Mutating a nanobody against a DUF1801 protein

The target is a DUF1801 domain-containing protein from Bacteroidota: MASSKPQTIDDYMAAFPQSTQQAMQVVRDTIHSALPGLEETISYAIPAFKSKGKCLVYFAGYKTHVGMYPVPTAHPALSKAYEGYKTSGKGAVQFPLNKKMPVALIKKTVKLMYVEQLQKLKG

The starting nanobody, numbered sequentially like the target: EVKLVESGGGLVQPGGSLRLSCAASGSVSNIFAMGWYRQTPGKQRDLVADIIFEGHADYGDSVKGRFTISRDNTKNTVYLQMNSLKPEDTAVYYCYGKDIGQRIYWGQGTQVTVSS

Here is the predicted structure of the unmutated complex.
Amino acid sequence: MASSKPQTIDDYMAAFPQSTQQAMQVVRDTIHSALPGLEETISYAIPAFKSKGKCLVYFAGYKTHVGMYPVPTAHPALSKAYEGYKTSGKGAVQFPLNKKMPVALIKKTVKLMYVEQLQKLKG
Amino acid sequence: EVKLVESGGGLVQPGGSLRLSCAASGSVSNIFAMGWYRQTPGKQRDLVADIIFEGHADYGDSVKGRFTISRDNTKNTVYLQMNSLKPEDTAVYYCYGKDIGQRIYWGQGTQVTVSS
Repeated sequence: MASSKPQTIDDYMAAFPQSTQQAMQVVRDTIHSALPGLEETISYAIPAFKSKGKCLVYFAGYKTHVGMYPVPTAHPALSKAYEGYKTSGKGAVQFPLNKKMPVALIKKTVKLMYVEQLQKLKG
Repeated sequence: EVKLVESGGGLVQPGGSLRLSCAASGSVSNIFAMGWYRQTPGKQRDLVADIIFEGHADYGDSVKGRFTISRDNTKNTVYLQMNSLKPEDTAVYYCYGKDIGQRIYWGQGTQVTVSS
């Protein structure tokens, strides 16, 4: 296969254990709840959400966490909330599978990312 | 600001291999994705491969199975292992970076020539 790239988010998630699929489904649903009208796609062979032709946010499943990117964890509105999570400093955040997905934080995060993306398009 | 420096290009025979490197310096903490595009005269830059911090990668259709991208996050360096090279792979290869804010950075390019 040209990339082993899944065609849909459903196809991507199906390759994971059930508990990981459930966590990823929470993340997926939370993003849609926060920003209705985003288009689902696959980019970098992982789930992505597009707005106005540009990918806004990605997530991926791992053995012990769900990763989300590119999260601006240094932003003043987010930095304190993300102190309890593993972060890369390069926009990656790890949501451990042994904890509930932080729905409110994910909503706040992706809404902020969306607002910032709109400001760059205007400029 | 981010500076990208490519190395490893050159002349190689068909069927040969090369390894390209690209080191990022400057404000590298914001670099989310790194990779390679290539360009032949008169054409657009085409994706060769790119990779995000967590190791997820995309490849151009013409290089899948022959090229492998990897990333050393401690050195802020991306590598492109190019195997089974063909004359069609001859191009200028540009290192590419994209930060969290979606700003794109380009290296100066390195020539790869596949010829007998």

All structures and affinity changes here are computed predictions, unconfirmed by measurement.

Q: What does I31V+F32R+A33P+E54L do to the starting nanobody?

A: It is expected to reduce affinity sharply, leaving no reliable binding pose. In the binder's CDR1, F32 lay against target Y58, Y69 and P70, while E54 in CDR2 met target Y69 and A92. Arginine may suit that ring-rich patch poorly, but no single mutation can be blamed.

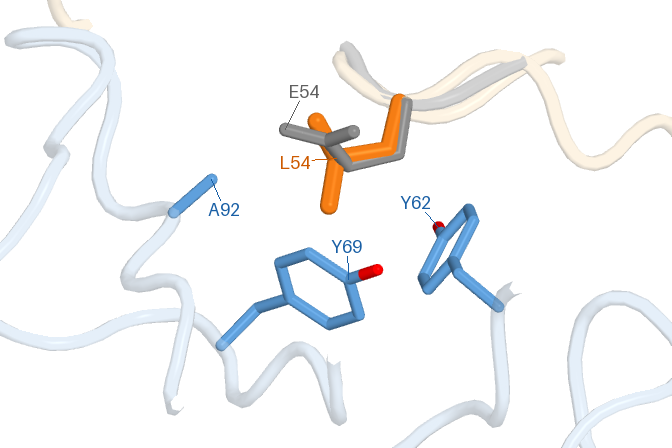
E54L overlaid on the earlier pose near target Y62, Y69 and A92, with the old side chain gray, the new orange and target residues blue. In every panel, a dashed line is a polar contact in that particular model; the description keeps to bonds found in a majority of the models.

Q: How does V28H+F53W+E54D+D58A fare?

A: Affinity is expected to fall, and the pose is uncertain. The candidate alters binder V28 and F53, which both touched target K90, shortens E54, and removes the D58 side chain that hydrogen-bonded to target Y44's backbone.

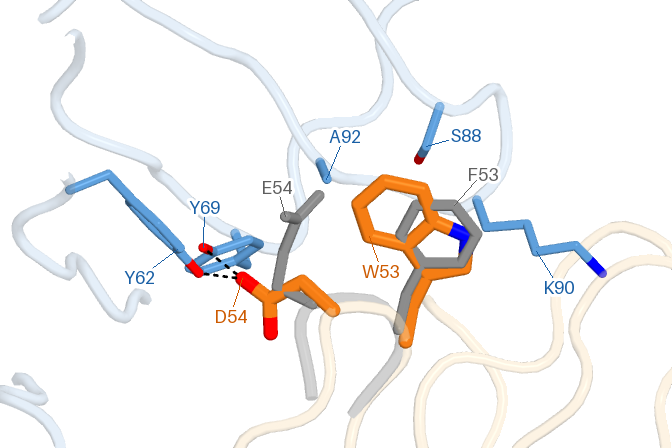
F53W and E54D with target Y69, S88 and K90.

Q: What about D50I+F53Y+E54M+G101Q?

A: Predicted affinity stays about level. Binder I50 rests on target Y44 without aspartate's hydrogen bond, and Y53 and M54 keep their predecessors' partners. In CDR3, Q101 leans on target K120 instead of bonding through its backbone. The starting design remains the incumbent.

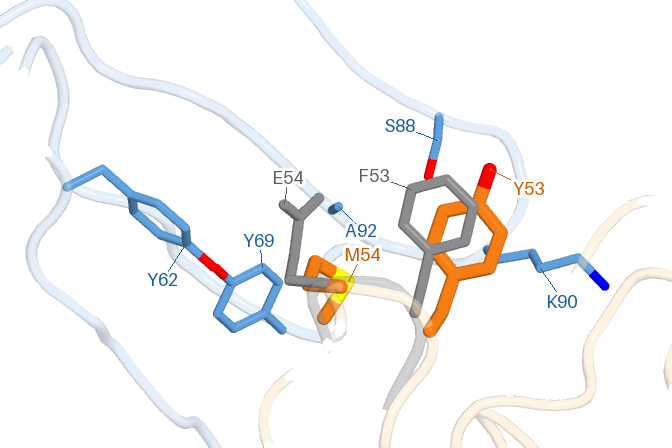
E54M and F53Y with target Y69, S88 and K90.

Q: And V28D+F53Y+E54W+Q102W?

A: No clear affinity change is expected. Binder W54 spreads across target Y69 and K90 to A92, and W102 reaches target L56 and M113. Binder positions 28 and 76 lose their hydrogen bonds to K90, possibly offsetting the added packing.

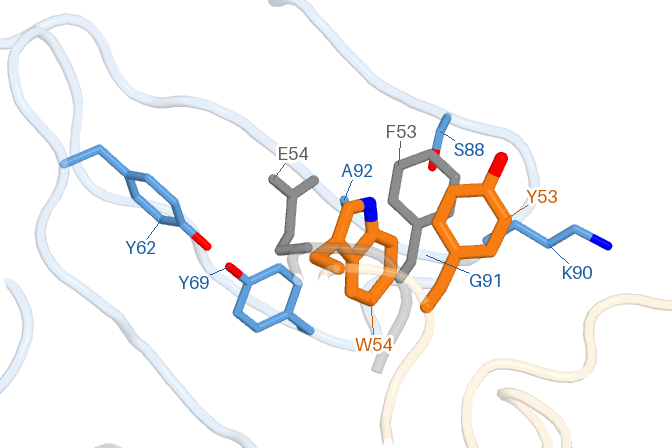
E54W and F53Y with target Y69, K90, G91 and A92.

Q: What happens with G101Y alone?

A: It is expected to enhance affinity and becomes the incumbent. The glycine's backbone bond to target K120 gives way to a ring resting on target P72 and E116, while binder Q102 settles against target Q117. Covering more of this helix plausibly helps.

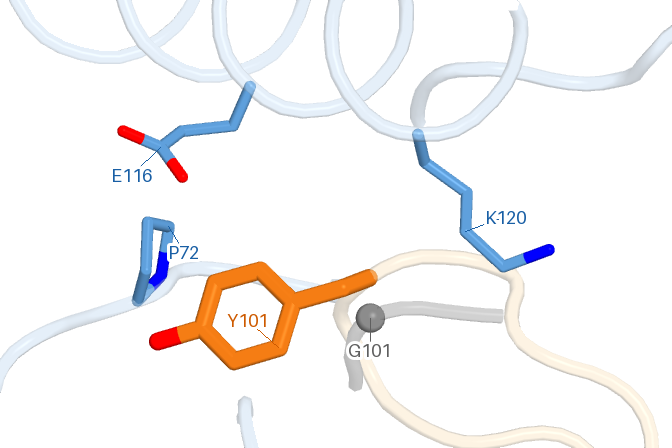
G101Y with target P72, E116 and K120.

Q: What does D50E+F53Y do in CDR2?

A: The pair is expected to enhance affinity and is carried forward. Binder E50, a carbon longer than aspartate, keeps the packing and hydrogen bond with target Y44. Y53 stays on target S88 but leaves K90. These contacts do not explain the gain.

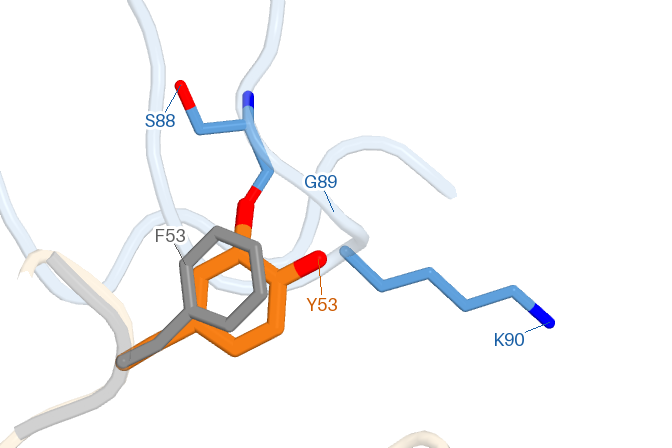
F53Y with target S88, G89 and K90.

Q: How does Y101Q compare?

A: Reduced affinity is expected, so tyrosine stays. Its ring lay on target E116 and K120, whereas glutamine packs and makes a backbone bond only at K120. Binder I100 also leaves target P70. Lost packing may outweigh the hydrogen bonds that binder E54 gains.

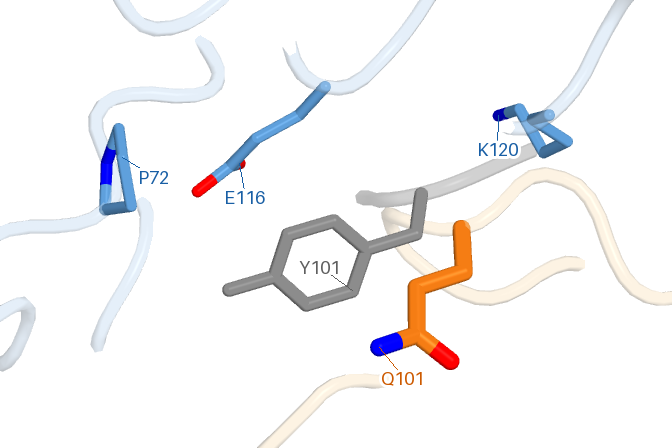
Y101Q with target P72, E116 and K120.

Q: What follows from D58V?

A: Affinity is expected to hold steady. This CDR2 position gives up a salt bridge with target K5 and a bond to target Y44's backbone, but valine still packs on Y44. Binder E54 gains bonds to target H65 and Y69, perhaps compensating.

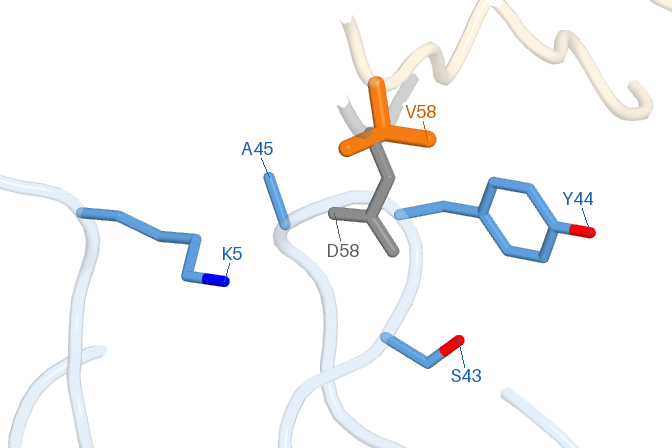
D58V with target K5, Y44 and A45.

Q: And S29E, in CDR1?

A: It makes little difference to predicted affinity. Serine only grazed target K90, and glutamate likewise just brushes G89 and K90, forming no salt bridge despite its complementary charge.

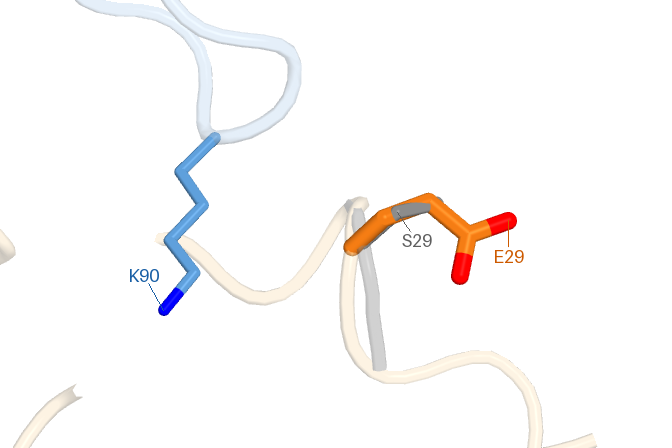
S29E with target K90.

Q: What about S29D+D58V?

A: Expected affinity is about unchanged, and the incumbent stays. The shorter acid, binder D29, does form a salt bridge with target K90, while V58 again forfeits the one with target K5. Since D58V alone was neutral, the new bridge seems to add little.

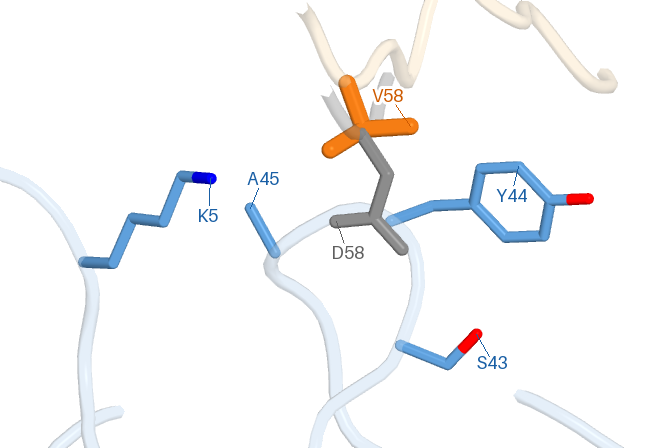
D58V with target K5, S43 and Y44.

Q: How does S29D+D58V+Y101Q+Q102H do?

A: This candidate is expected to enhance affinity and becomes the incumbent. Binder D29 pairs with target K90, and V58 sits on target Y44. Q101 now hydrogen-bonds to target E116's backbone, while H102 keeps a bond to target Q117 and trades one to C55 for packing on K54.

Y101Q alone was unfavorable and S29D+D58V neutral, so histidine may matter, but it is never tested alone and the gain belongs to the combination.

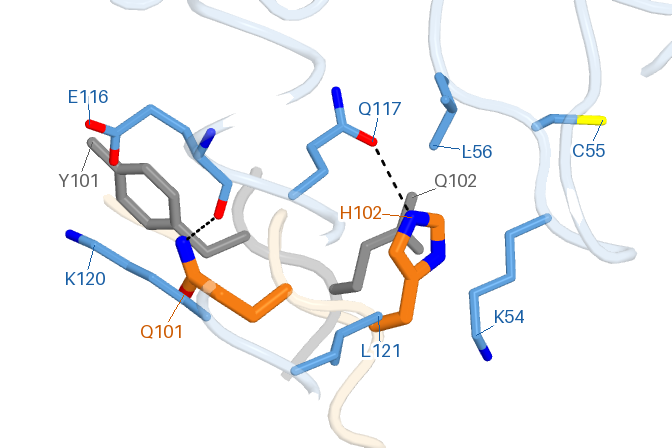
Q102H and Y101Q with target K54, E116 and Q117.

Q: What comes of Y53R+E54S+V58I+Q101P?

A: A large drop in affinity is expected, with no dependable pose. In the incumbent, binder Y53 covers target Y69, P70, G91 and A92, and E54 hydrogen-bonds to target H65, Y69 and Q94. Serine probably cannot reach that far, and proline cannot donate a bond to target E116.

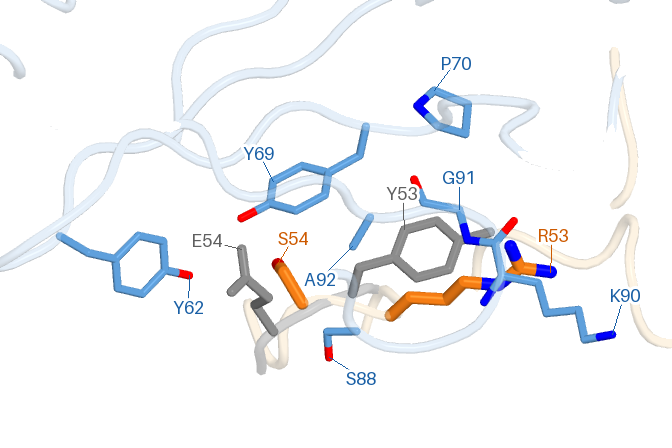
E54S and Y53R overlaid on the earlier pose near target Y62, Y69 and P70.

Q: And D29N+I52M+E54D+H102Y?

A: This set is expected to reduce affinity greatly, and its placement is unresolved. It removes the charge facing target K90, shortens binder E54, and reshapes the side chains against target Y44 and K54. Their separate effects are unknown.

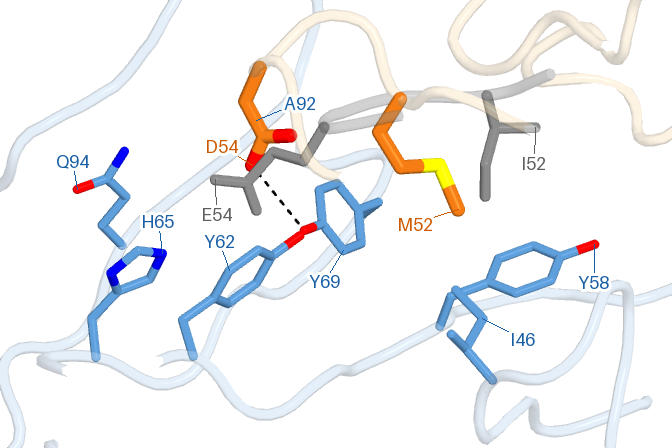
E54D and I52M with target I46, H65, Y69 and Q94.

Q: What does I52N do by itself?

A: Predicted affinity falls steeply, and no convincing pose emerges. Binder I52 in CDR2 packed against target Y44. Asparagine is similar in size but polar, suggesting that this spot needs a hydrophobic partner.

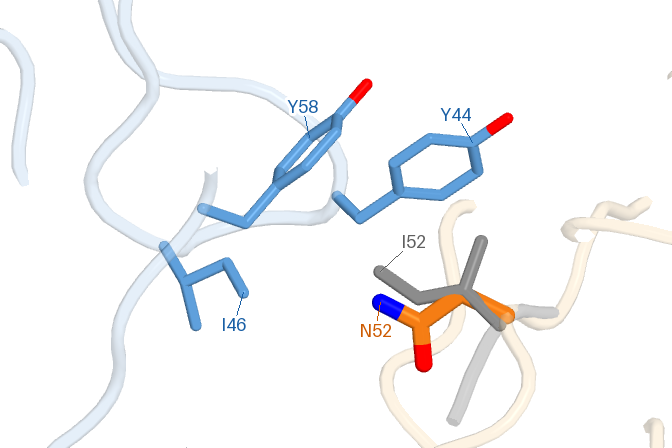
I52N overlaid on the earlier pose near target Y44, I46 and Y58.

Q: How about E54G+Q101D?

A: Much lower affinity is expected, without a settled pose. Glycine deletes the binder side chain that bonded to target H65, Y69 and Q94. D101 would also bring negative charge near target E116, so either mutation could contribute.

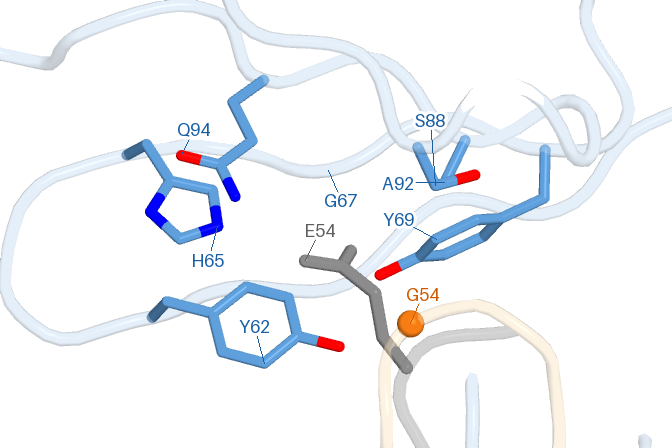
E54G with target H65, Y69 and Q94.

Q: What is the effect of I52Q+E54D?

A: It is expected to reduce affinity substantially, and the pose is again unreliable. Glutamine offers target Y44 a polar group, as asparagine did. Binder D54 keeps its charge but may fall short of glutamate's partners.

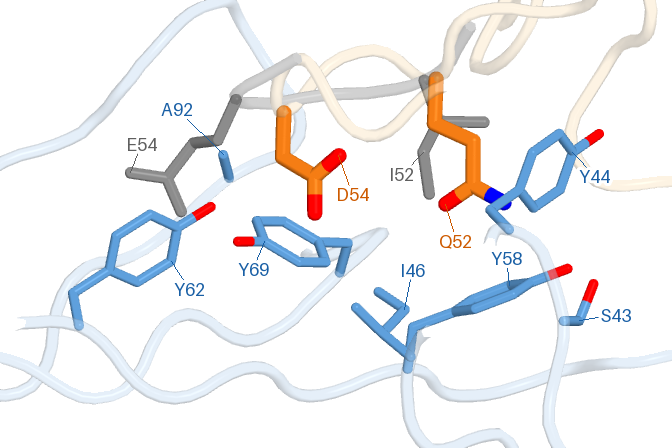
E54D and I52Q overlaid on the earlier pose near target Y44, Y62 and Y69.

Q: What about I51Y, also in CDR2?

A: A large affinity loss is expected. Neither side chain touches the target consistently, yet binder E54 loses its backbone bond to target Y62, H56 loses its bond to target Y69, and Y53 picks up target K90. The bulkier ring may distort the loop from behind.

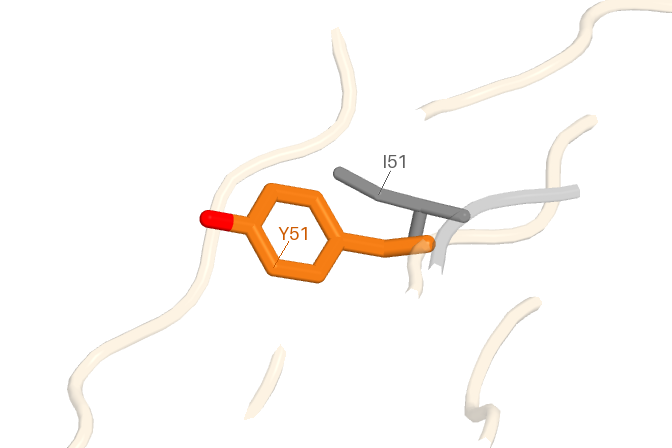
I51Y, with no target residue close enough to draw.

Q: How does E54L fare alone?

A: It is expected to reduce affinity sharply, leaving no trustworthy pose. Leucine cannot reproduce glutamate's bonds to target H65, Y69 and Q94. Methionine and tryptophan were tolerated in combinations before that network appeared, so the need for glutamate may depend on the surrounding design, or leucine's shape may fit badly.

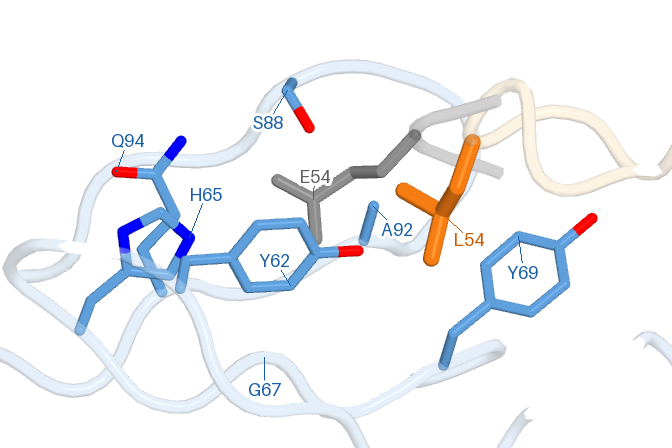
E54L with target Y62, H65, Y69 and Q94.

Q: What does E50D+Y53L+H56R+H102S do?

A: Expected affinity drops heavily, with no clear pose. Binder H56 nestled among target I46, A60, Y62 and Y69, bonding to both tyrosines, a fit arginine may not match. The rings at binder positions 53 and 102 also disappear and the acid facing target Y44 shortens, so the cause is unresolved.

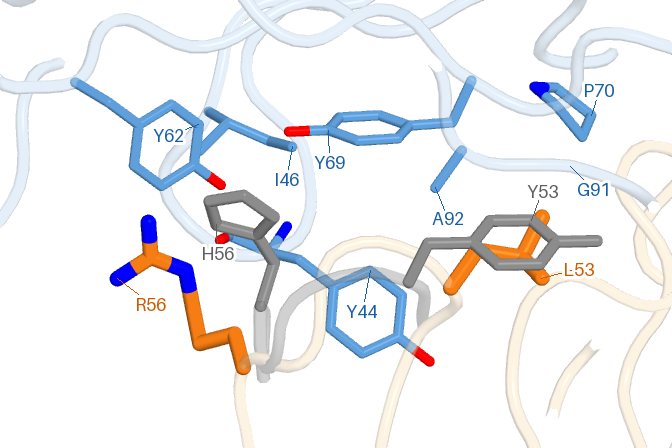
H56R and Y53L with target I46, Y62, Y69 and P70.

The best design overall carries S29D+D50E+F53Y+D58V+G101Q+Q102H. It is expected to enhance affinity greatly over the start, although its modelled interface is only moderately certain.

Its sequence is: EVKLVESGGGLVQPGGSLRLSCAASGSVDNIFAMGWYRQTPGKQRDLVAEIIYEGHAVYGDSVKGRFTISRDNTKNTVYLQMNSLKPEDTAVYYCYGKDIQHRIYWGQGTQVTVSS

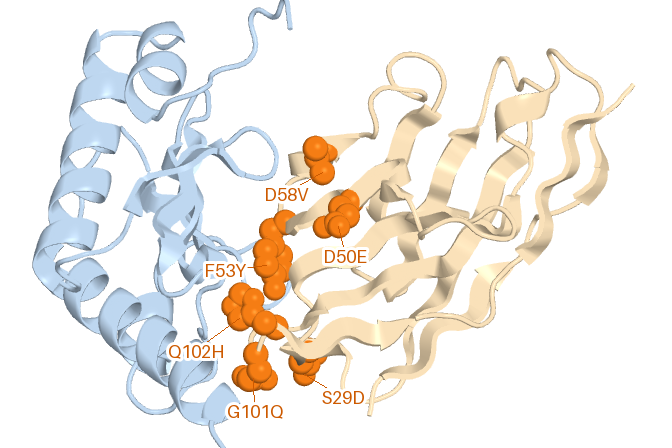
The final complex, with the target pale blue, the binder pale orange and side chains that differ from the start as orange spheres.

The predictions favor a binder whose CDR2 carries the interface. Target Y44 takes hydrophobic packing from binder F32, I52 and V58, plus a hydrogen bond from E50. Around target Y62 and Y69, the favored arrangement has rings at binder positions 53 and 56 and a glutamate at 54 reaching target H65 and Q94. Single mutations support I52 and E54 most directly, along with I51 behind them.

At the edges, the predictions favor binder Q101 and H102 against the target's E116 and Q117 as part of a combination, and tyrosine over glutamine at 101 without those accompanying mutations. Salt bridges to target K5 and K90 appear to count for little alone. They argue against polar side chains at binder position 52, a bulky ring at 51, and leucine at 54, where shorter replacements also appear only in candidates with reduced predicted affinity.